# Recognition of a DUF2283 domain-containing protein by an antibody Fv

Target, a DUF2283 domain-containing protein from Archaea: MARQIKKIDYDAGNDIFFISDGEKVKASLDIGDFILDVSHKNLICGIEIMDASENLGVSKEVLGSIQNMKMSITYKTNHVYVLLVIAFKKEGKEVNIPIPLTIDLGHKEPKKEVLVYN

Starting Fv, with its heavy and light chains each numbered sequentially: VH: EVQLVESGGGLVQPGRSLRLSCTASGFTSNYYITSWVRQAPGKGLEWVAEIINTVNSVHTEYAESVKGRFTISRDDSKSIVYLQMNSLRTEDTALYYCTRIDFYPVESSDPNEHLRFVWGKGTTVTVSS VL: DIQMTQSPSSVSASVGDRVTITCRASQSVYDELNWYQQKPGKAPKLLIYAASNLKSGVPSRFSGSGSGTDFTLTISSLQPEDFASYFCQQTFGDTSTFGGGTKVEME

Predicted starting complex, target first:
């Protein structure tokens, strides 16, 4: 499911990147370099990424300049695929840069959506 | 121009092994999902296995009907994805397609345009006594 | 595995007809559903991804709708090149599954 990102924050000093679709956060799941925010609809609505330049494969300069982004999330039993798409204008043309990520949940619980809070 | 070419199909006896190759050309991205999908003669499509290559990980998944017998793998230096098929059964007889979803930068006024979907022509596997 | 029930298995139609094909999932797949067209002797071709997004280059007479368990592919005015088989595919589960297919034939 692709969602327009409503909040983008980059802490260049600590290399921490945060994105949110603006939904209200019910709970958060801490998984290594990622913190996944879960909404009351039990869907991921935000992601905080530590070591962001390395984990996203993008320079710190680019991370600091991103203004628009879309997030699409695919839920699997033991991992989540996150597709981040940077959409911007260059010389009057729209450019889309996809960044596909895998976040390993590390647990063998039966698959559902990411259900992190009762 | 992007292209996928399957090879390695043939006639084999039950219990034997065969390795299929999916050779990719013209792709510039290192990130992709490559799947094997098979179609028995006169039948519908059956998803078999996939390999998912993202910025930070590689994952594989298998249909229950082939789990433990088939292994999907890659050699990115050669742009090949393999399907190793062991303990073949007559019900594995099919035309085997490889298909790829490619993640690449694109100039498009459609902000949802960032994927390329490609299918090969398939390679035939016949498992018969 | 998530079962996909596709109906009808075949339909006889004429050029200009509206054709509706349905898929039902055994559990919610949200919007993680694709539609494919396959002509005899050819590889499948993606028409619709994520339930309702028309793939670039696919004619606008094709549309997809639905979410959760019930999905529909509609051809608003059938053209001669649309006689083919159609398949849905769910991509939500750890494994993926296709529907059994619908053959659209000339009446």
């Amino acid at each position: 499911m692709a969602r327009q990102i409503k909040k983008i924050d980059y802490d260049a000093g600590n290399d921490i990147f945060f994105i949110s679709d603006g939904e209200k956060v019910k709970a958060s799941l801490d998984i290594g370099d990622f913190i996944l925010d879960v909404s009351h609809k039990n869907l991921i609505c935000g992601i905080e990424i530590m070591d962001a330049s390395e984990n996203l494969g993008v320079s710190k300069e680019v991370l600091g300049s991103i203004q628009n982004m879309k997030m699409s999330i695919t839920y699997k039993t033991n991992h989540v695929y996150v597709l981040l798409v940077i959409a911007f204008k260059k010389e009057g043309k729209e450019v889309n840069i996809p960044i596909p990520l895998t976040i390993d949940l590390g647990h063998k619980e039966p698959k559902k959506e990411v259900l992190v809070y009762n | 121009e992007v292209q996928l070419v399957e090879s390695g199909g043939g006639l084999v006896q039950p219990g034997r092994s065969l390795r299929l190759s999916c050779t990719a050309s013209g792709f510039t991205s290192n990130y992709y999902i490559t799947s094997w999908v098979r179609q028995a003669p006169g039948k519908g499509l059956e998803w078999v296995a996939e390999i998912i290559n993202t910025v930070n990980s590689v994952h594989t998944e298998y249909a229950e009907s082939v789990k433990g017998r088939f292994t999907i793998s890659r050699d990115d230096s050669k742009s090949i994805v393999y399907l190793q098929m062991n303990s073949l059964r007559t019900e594995d007889t099919a035309l085997y397609y490889c298909t790829r979803i490619d993640f690449y930068p694109v100039e498009s006024s459609d902000p949802n345009e960032h994927l390329r979907f490609v299918w090969g022509k398939g390679t035939t596997v016949t498992v018969s006594s | 595995d998530i079962q996909m029930t596709q109906s009808p298995s075949s339909v006889s139609a004429s050029v200009g007809d509206r054709v509706t094909i349905t898929c039902r999932a055994s559990q919610s797949v949200y919007d993680e559903l694709n539609w494919y067209q396959q002509k005899p002797g050819k590889a499948p071709k993606l028409l619709i991804y994520a339930a309702s997004n028309l793939k670039s280059g696919v004619p606008s007479r094709f549309s997809g709708s639905g979410s959760g368990t019930d999905f529909t592919l509609t051809i608003s005015s059938l053209q001669p090149e649309d006689f083919a088989s159609y398949f849905c595919q769910q991509t939500f589960g750890d494994t993926s599954t296709f529907g059994g297919g619908t053959k659209v034939e000339m009446e």

Every structure and every effect on binding described here comes from computation, not experiment.

1. At first look, the set of heavy isoleucine 52 to leucine, light aspartate 31 to serine and light aspartate 94 to glutamate seems neutral for predicted binding. The pose shifts, and heavy residue 52 moves from target Tyr81 to Thr102. Light Ser31 has no lasting contact, while light Glu94 preserves the hydrogen bonds to target Thr77. Heavy CDR3 loses backbone bonds to target Glu94 and Asn96, perhaps offset by new packing. The starting design remains the baseline.

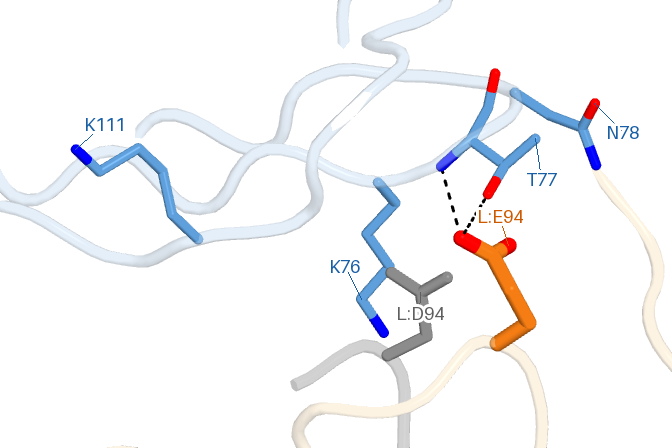
Light aspartate 94 to glutamate, with the old side chain gray, the new one orange, and target Lys76, Thr77 and Asn78 blue. Throughout, dashed lines are the polar contacts of just the one model drawn; the discussion ignores those that don't recur across predictions.

2. The heavy asparagine 112 to aspartate edit is predicted to spare affinity. The hydrogen bond to target Lys70 disappears, and the pose shifts at the expense of backbone pairing with target Glu94 and Asn96. New packing by heavy Pro105 and Pro111 may compensate. The edit is not kept.

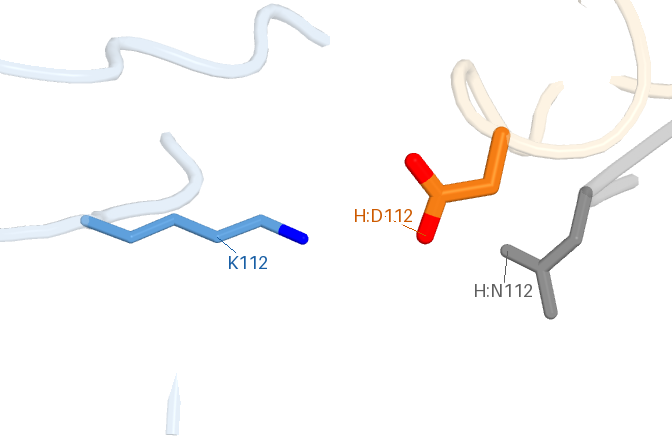
Heavy asparagine 112 to aspartate near target Lys112, with the old binder laid onto the new pose.

3. Applied to the baseline, heavy histidine 59 to glutamine favors predicted binding. The histidine simply rests against target His79. Glutamine keeps that contact, adds a hydrogen bond to the same residue and reaches target Tyr81, suggesting that its flexible amide suits these polar rings. This design becomes the baseline.

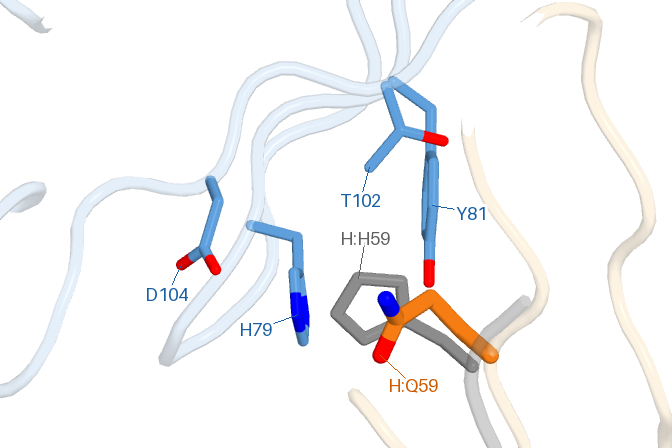
Heavy histidine 59 to glutamine, with target His79 and Tyr81.

4. The heavy phenylalanine 103 to tryptophan design has modelled binding on par with the baseline. Either ring lies against target Leu83, Pro98 and Pro100, so the larger indole appears to add little on this nonpolar patch. Phenylalanine stays.

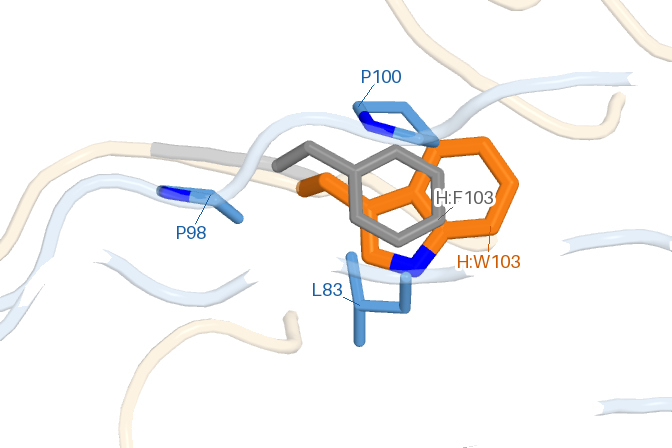
Heavy phenylalanine 103 to tryptophan, with target Leu83, Pro98 and Pro100.

5. Computed binding under heavy serine 108 to aspartate is preserved. Aspartate retains the backbone pairing with target Glu94, adds a hydrogen bond to that backbone and touches target Lys93. Heavy Glu113, however, loses its backbone bond to target Asn96, which may cancel any gain. The baseline stands.

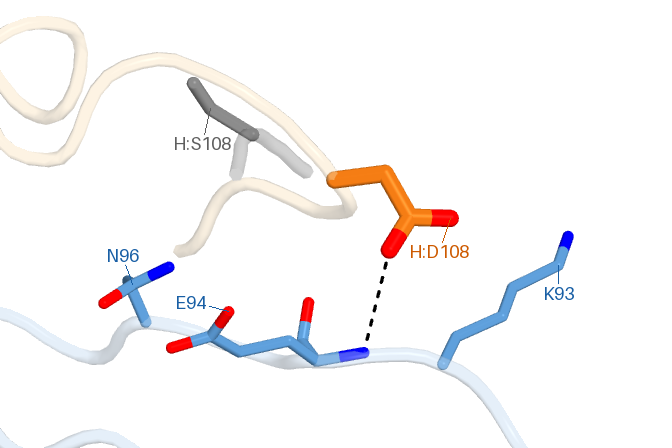
Heavy serine 108 to aspartate, with target Lys93, Glu94 and Asn96.

6. The heavy chain is changed by valine 55 to isoleucine, histidine 114 to tyrosine and leucine 115 to arginine. What follows is a large predicted enhancement of binding. Heavy Ile55 keeps valine's backbone bond to target Pro100, and its longer side chain meets target Leu56, Ile99 and Leu101. Heavy Tyr114 covers target Leu83, Val85 and Pro98, where histidine met Val85 and Asn96. Heavy residue 115, formerly grazing target Leu83, has no stable partner. Fuller burial of nonpolar surface is a likely cause, though no edit can be credited alone. All three enter the baseline.

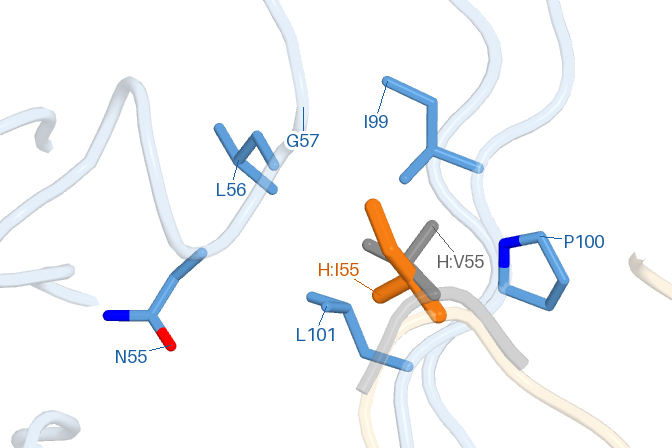
Heavy valine 55 to isoleucine, with target Leu56, Ile99, Pro100 and Leu101.

7. On a quick reading, heavy valine 106 to aspartate seems to hurt predicted binding severely. Valine pairs its backbone with that of target Asn96, whereas aspartate scarcely reaches it, and heavy Ser108 also loses its pairing with target Glu94. Aspartate is a poor strand former and may unsettle the extended shape that aligns this loop with the target strand. Valine is retained.

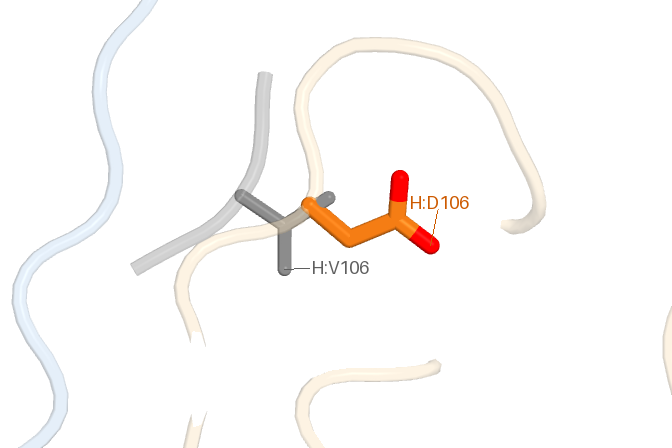
Heavy valine 106 to aspartate, with the old binder laid onto the new pose and no target residue near enough to draw.

8. The heavy asparagine 56 to isoleucine edit greatly compromises predicted affinity. Asparagine hydrogen-bonds to the backbone of target Thr102, which a hydrocarbon side chain cannot do. Heavy Ile55 also loses its backbone bond to target Pro100, and heavy Ser57 leaves target Thr102. The amide therefore seems to help seat heavy CDR2. The edit is discarded.

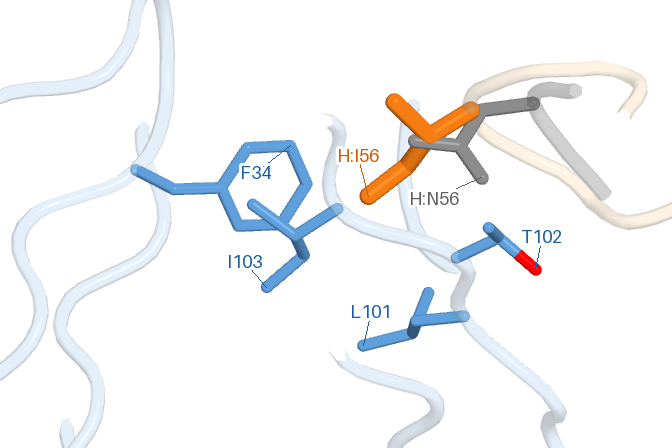
Heavy asparagine 56 to isoleucine, with target Phe34, Leu101 and Thr102.

9. Applied to the baseline, heavy glutamate 107 to alanine is computed to be binding-neutral. Glutamate lies against target Val95 in this baseline, while alanine only brushes target Glu94 and Val95. The long acidic side chain appears dispensable here, although it forms a salt bridge with target Lys93 in the starting model. The baseline is unchanged.

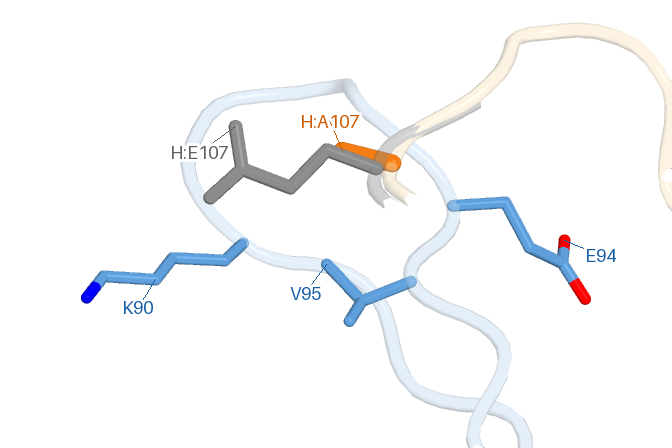
Heavy glutamate 107 to alanine, with target Lys90, Glu94 and Val95.

10. For the design combining heavy tyrosine 31 to asparagine, heavy asparagine 56 to glutamine and light aspartate 94 to leucine, predicted binding is weaker than the baseline's. Heavy Asn31 still meets target Pro100, and heavy Gln56 keeps the bond to target Thr102 while adding contacts. Light Leu94 gives up the hydrogen bonds to target Thr77 and lies instead against Tyr81, Leu83 and Pro100. The pose shifts, and heavy Ile55 loses its backbone bond and its hold on target Leu56 and Leu101. These losses may outweigh the gains, but the responsible edit is unclear. None is kept.

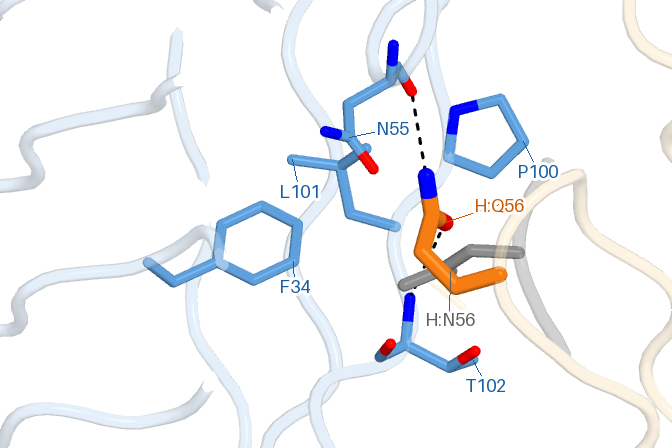
Heavy asparagine 56 to glutamine, with target Phe34, Asn55, Leu101 and Thr102.

11. Modelled binding under heavy serine 108 to tyrosine is impaired. The backbone pairing with target Glu94 dwindles to a glancing contact. Since serine and aspartate both support that pairing, the bulky ring probably keeps the loop from approaching closely. Serine stays.

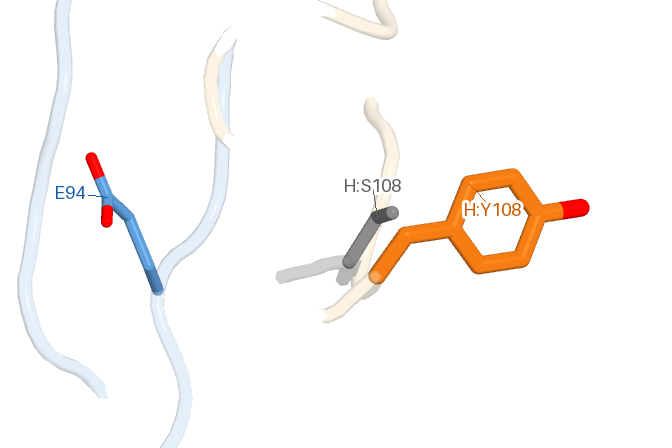
Heavy serine 108 to tyrosine, with target Glu94.

12. The heavy chain is changed by isoleucine 52 to valine, valine 106 to leucine and tyrosine 114 to phenylalanine. The expected consequence is impaired binding. Heavy Val52 still touches target Tyr81, and heavy Leu106 still pairs with target Asn96. Heavy Phe114 holds target Leu83 and Val85 but loses Pro98. That loss may contribute, though so small a change in contacts does not fully explain the result. The baseline stands.

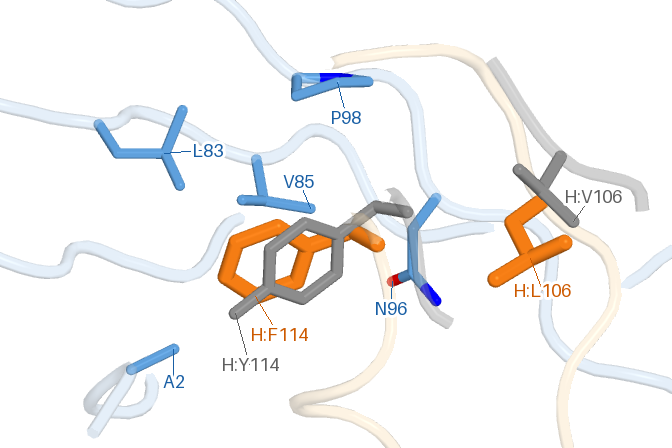
Heavy tyrosine 114 to phenylalanine and valine 106 to leucine, with target Leu83, Val85, Asn96 and Pro98.

13. In brief, the set of heavy tyrosine 104 to isoleucine, heavy tyrosine 114 to alanine and light glycine 93 to serine seems to hurt predicted binding greatly. Heavy residue 104 is marginal to the interface in either form, and light Ser93 keeps the backbone bond to target Lys76. Heavy Ala114 retains target Pro98 but cannot reach Leu83 or Val85, and heavy Ser108 loses its pairing with target Glu94. Removal of the ring at 114 is a plausible cause, though it is not isolated. The edits are dropped.

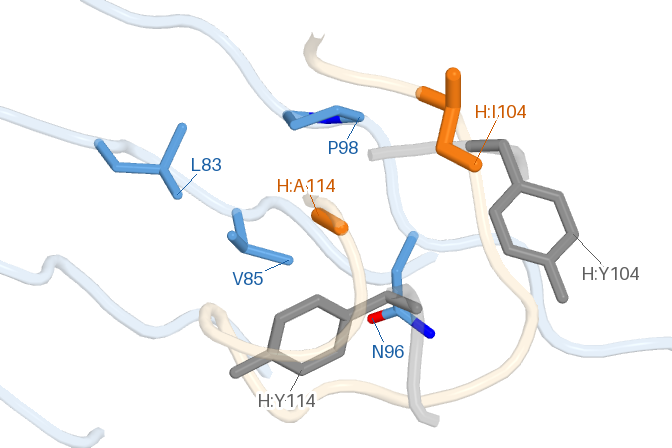
Heavy tyrosine 114 to alanine and tyrosine 104 to isoleucine, with target Leu83, Val85, Asn96 and Pro98.

14. Together, heavy isoleucine 55 to arginine, heavy valine 106 to tyrosine and light glutamate 32 to aspartate spare predicted affinity. Heavy Arg55 keeps the backbone bond and the contacts with target Ile99 and Leu101, trading Leu56 for hydrogen bonds to the target backbone at Glu54 and Asn55. Heavy Tyr106 still pairs with target Asn96. Light Asp32 forms a new salt bridge with target Lys112, while heavy Gln59 leaves target Tyr81. The changes apparently balance, and none is carried forward.

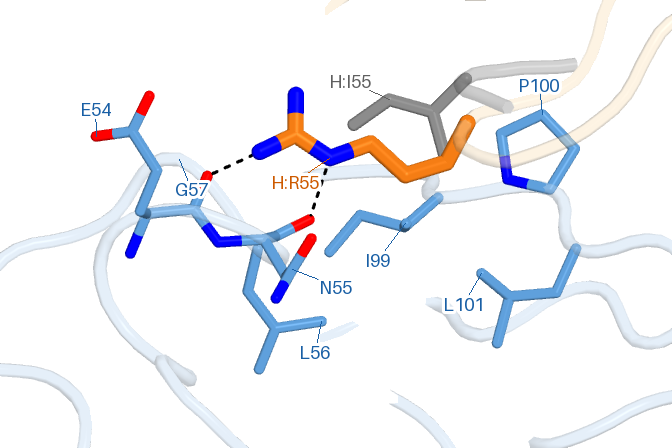
Heavy isoleucine 55 to arginine, with target Glu54, Asn55, Ile99 and Leu101.

15. Applied to the baseline, heavy glutamine 59 to histidine, light serine 52 to aspartate and light phenylalanine 92 to leucine favor predicted binding. The restored heavy His59 hydrogen-bonds to target His79 but lacks glutamine's contact with Tyr81. Light Leu92 exchanges a backbone bond to target Lys76 for packing against Pro110, and light residue 52 has no persistent contact in either form. Heavy CDR2 also resettles, bringing Thr54 to target Tyr81 and moving Ile55 from target Leu56 to Phe34. Because glutamine outperforms histidine as a lone edit in design 3, the gain probably depends on the light edits or the altered surroundings. All three are kept.

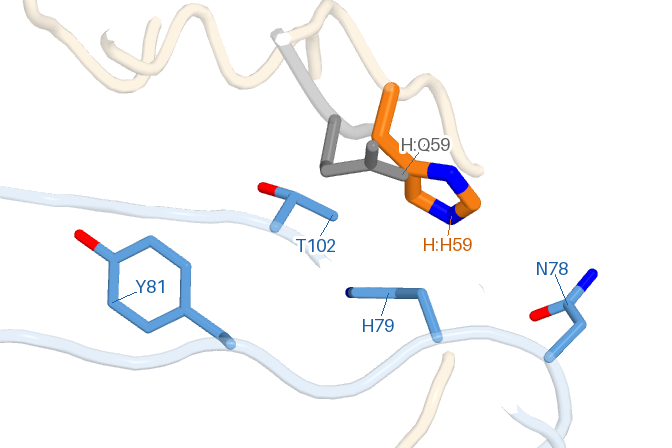
Heavy glutamine 59 to histidine, with target His79 and Tyr81.

Design 15 is the best overall, with predicted binding far better than at the start. It carries heavy Ile55, Tyr114 and Arg115 and light Asp52 and Leu92, and its interface is modelled with confidence.

Final sequence: VH: EVQLVESGGGLVQPGRSLRLSCTASGFTSNYYITSWVRQAPGKGLEWVAEIINTINSVHTEYAESVKGRFTISRDDSKSIVYLQMNSLRTEDTALYYCTRIDFYPVESSDPNEYRRFVWGKGTTVTVSS VL: DIQMTQSPSSVSASVGDRVTITCRASQSVYDELNWYQQKPGKAPKLLIYAADNLKSGVPSRFSGSGSGTDFTLTISSLQPEDFASYFCQQTLGDTSTFGGGTKVEME

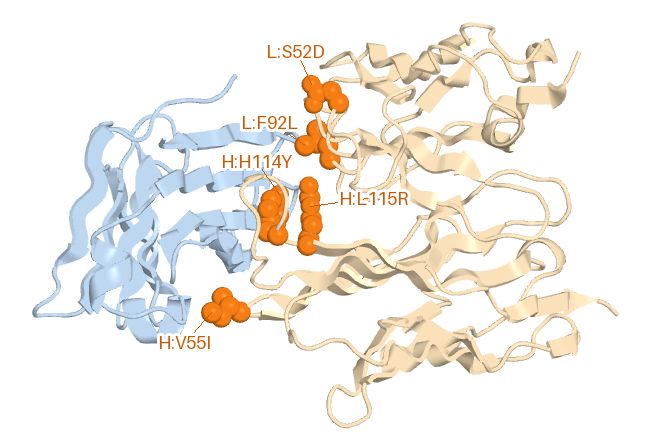
The final complex, with the target pale blue, the binder pale orange and side chains that differ from the start as orange spheres.

The predictions favor a binder that pairs its backbone with the target's strand from Glu94 to Thr102 and covers the adjacent nonpolar surface. In heavy CDR2, they favor a side chain at 55 long enough to reach target Leu101, such as isoleucine or arginine, and asparagine at 56 to bond to the backbone of target Thr102. In heavy CDR3, they favor an aromatic ring at 103 and tyrosine at 114 over the patch formed by target Leu83, Val85 and Pro98. A strand-compatible residue at heavy 106 and a small polar one at heavy 108 maintain the pairing. Heavy 59 can meet target His79 as glutamine or histidine, depending on context, and an acidic residue at light 94 keeps the hydrogen bonds to target Thr77.

The clearest things to avoid in the heavy chain are isoleucine at 56, aspartate at 106 and tyrosine at 108, each of which costs backbone pairing and predicted affinity. Replacing heavy Tyr114 also looks unfavorable, although that evidence comes only from combined edits.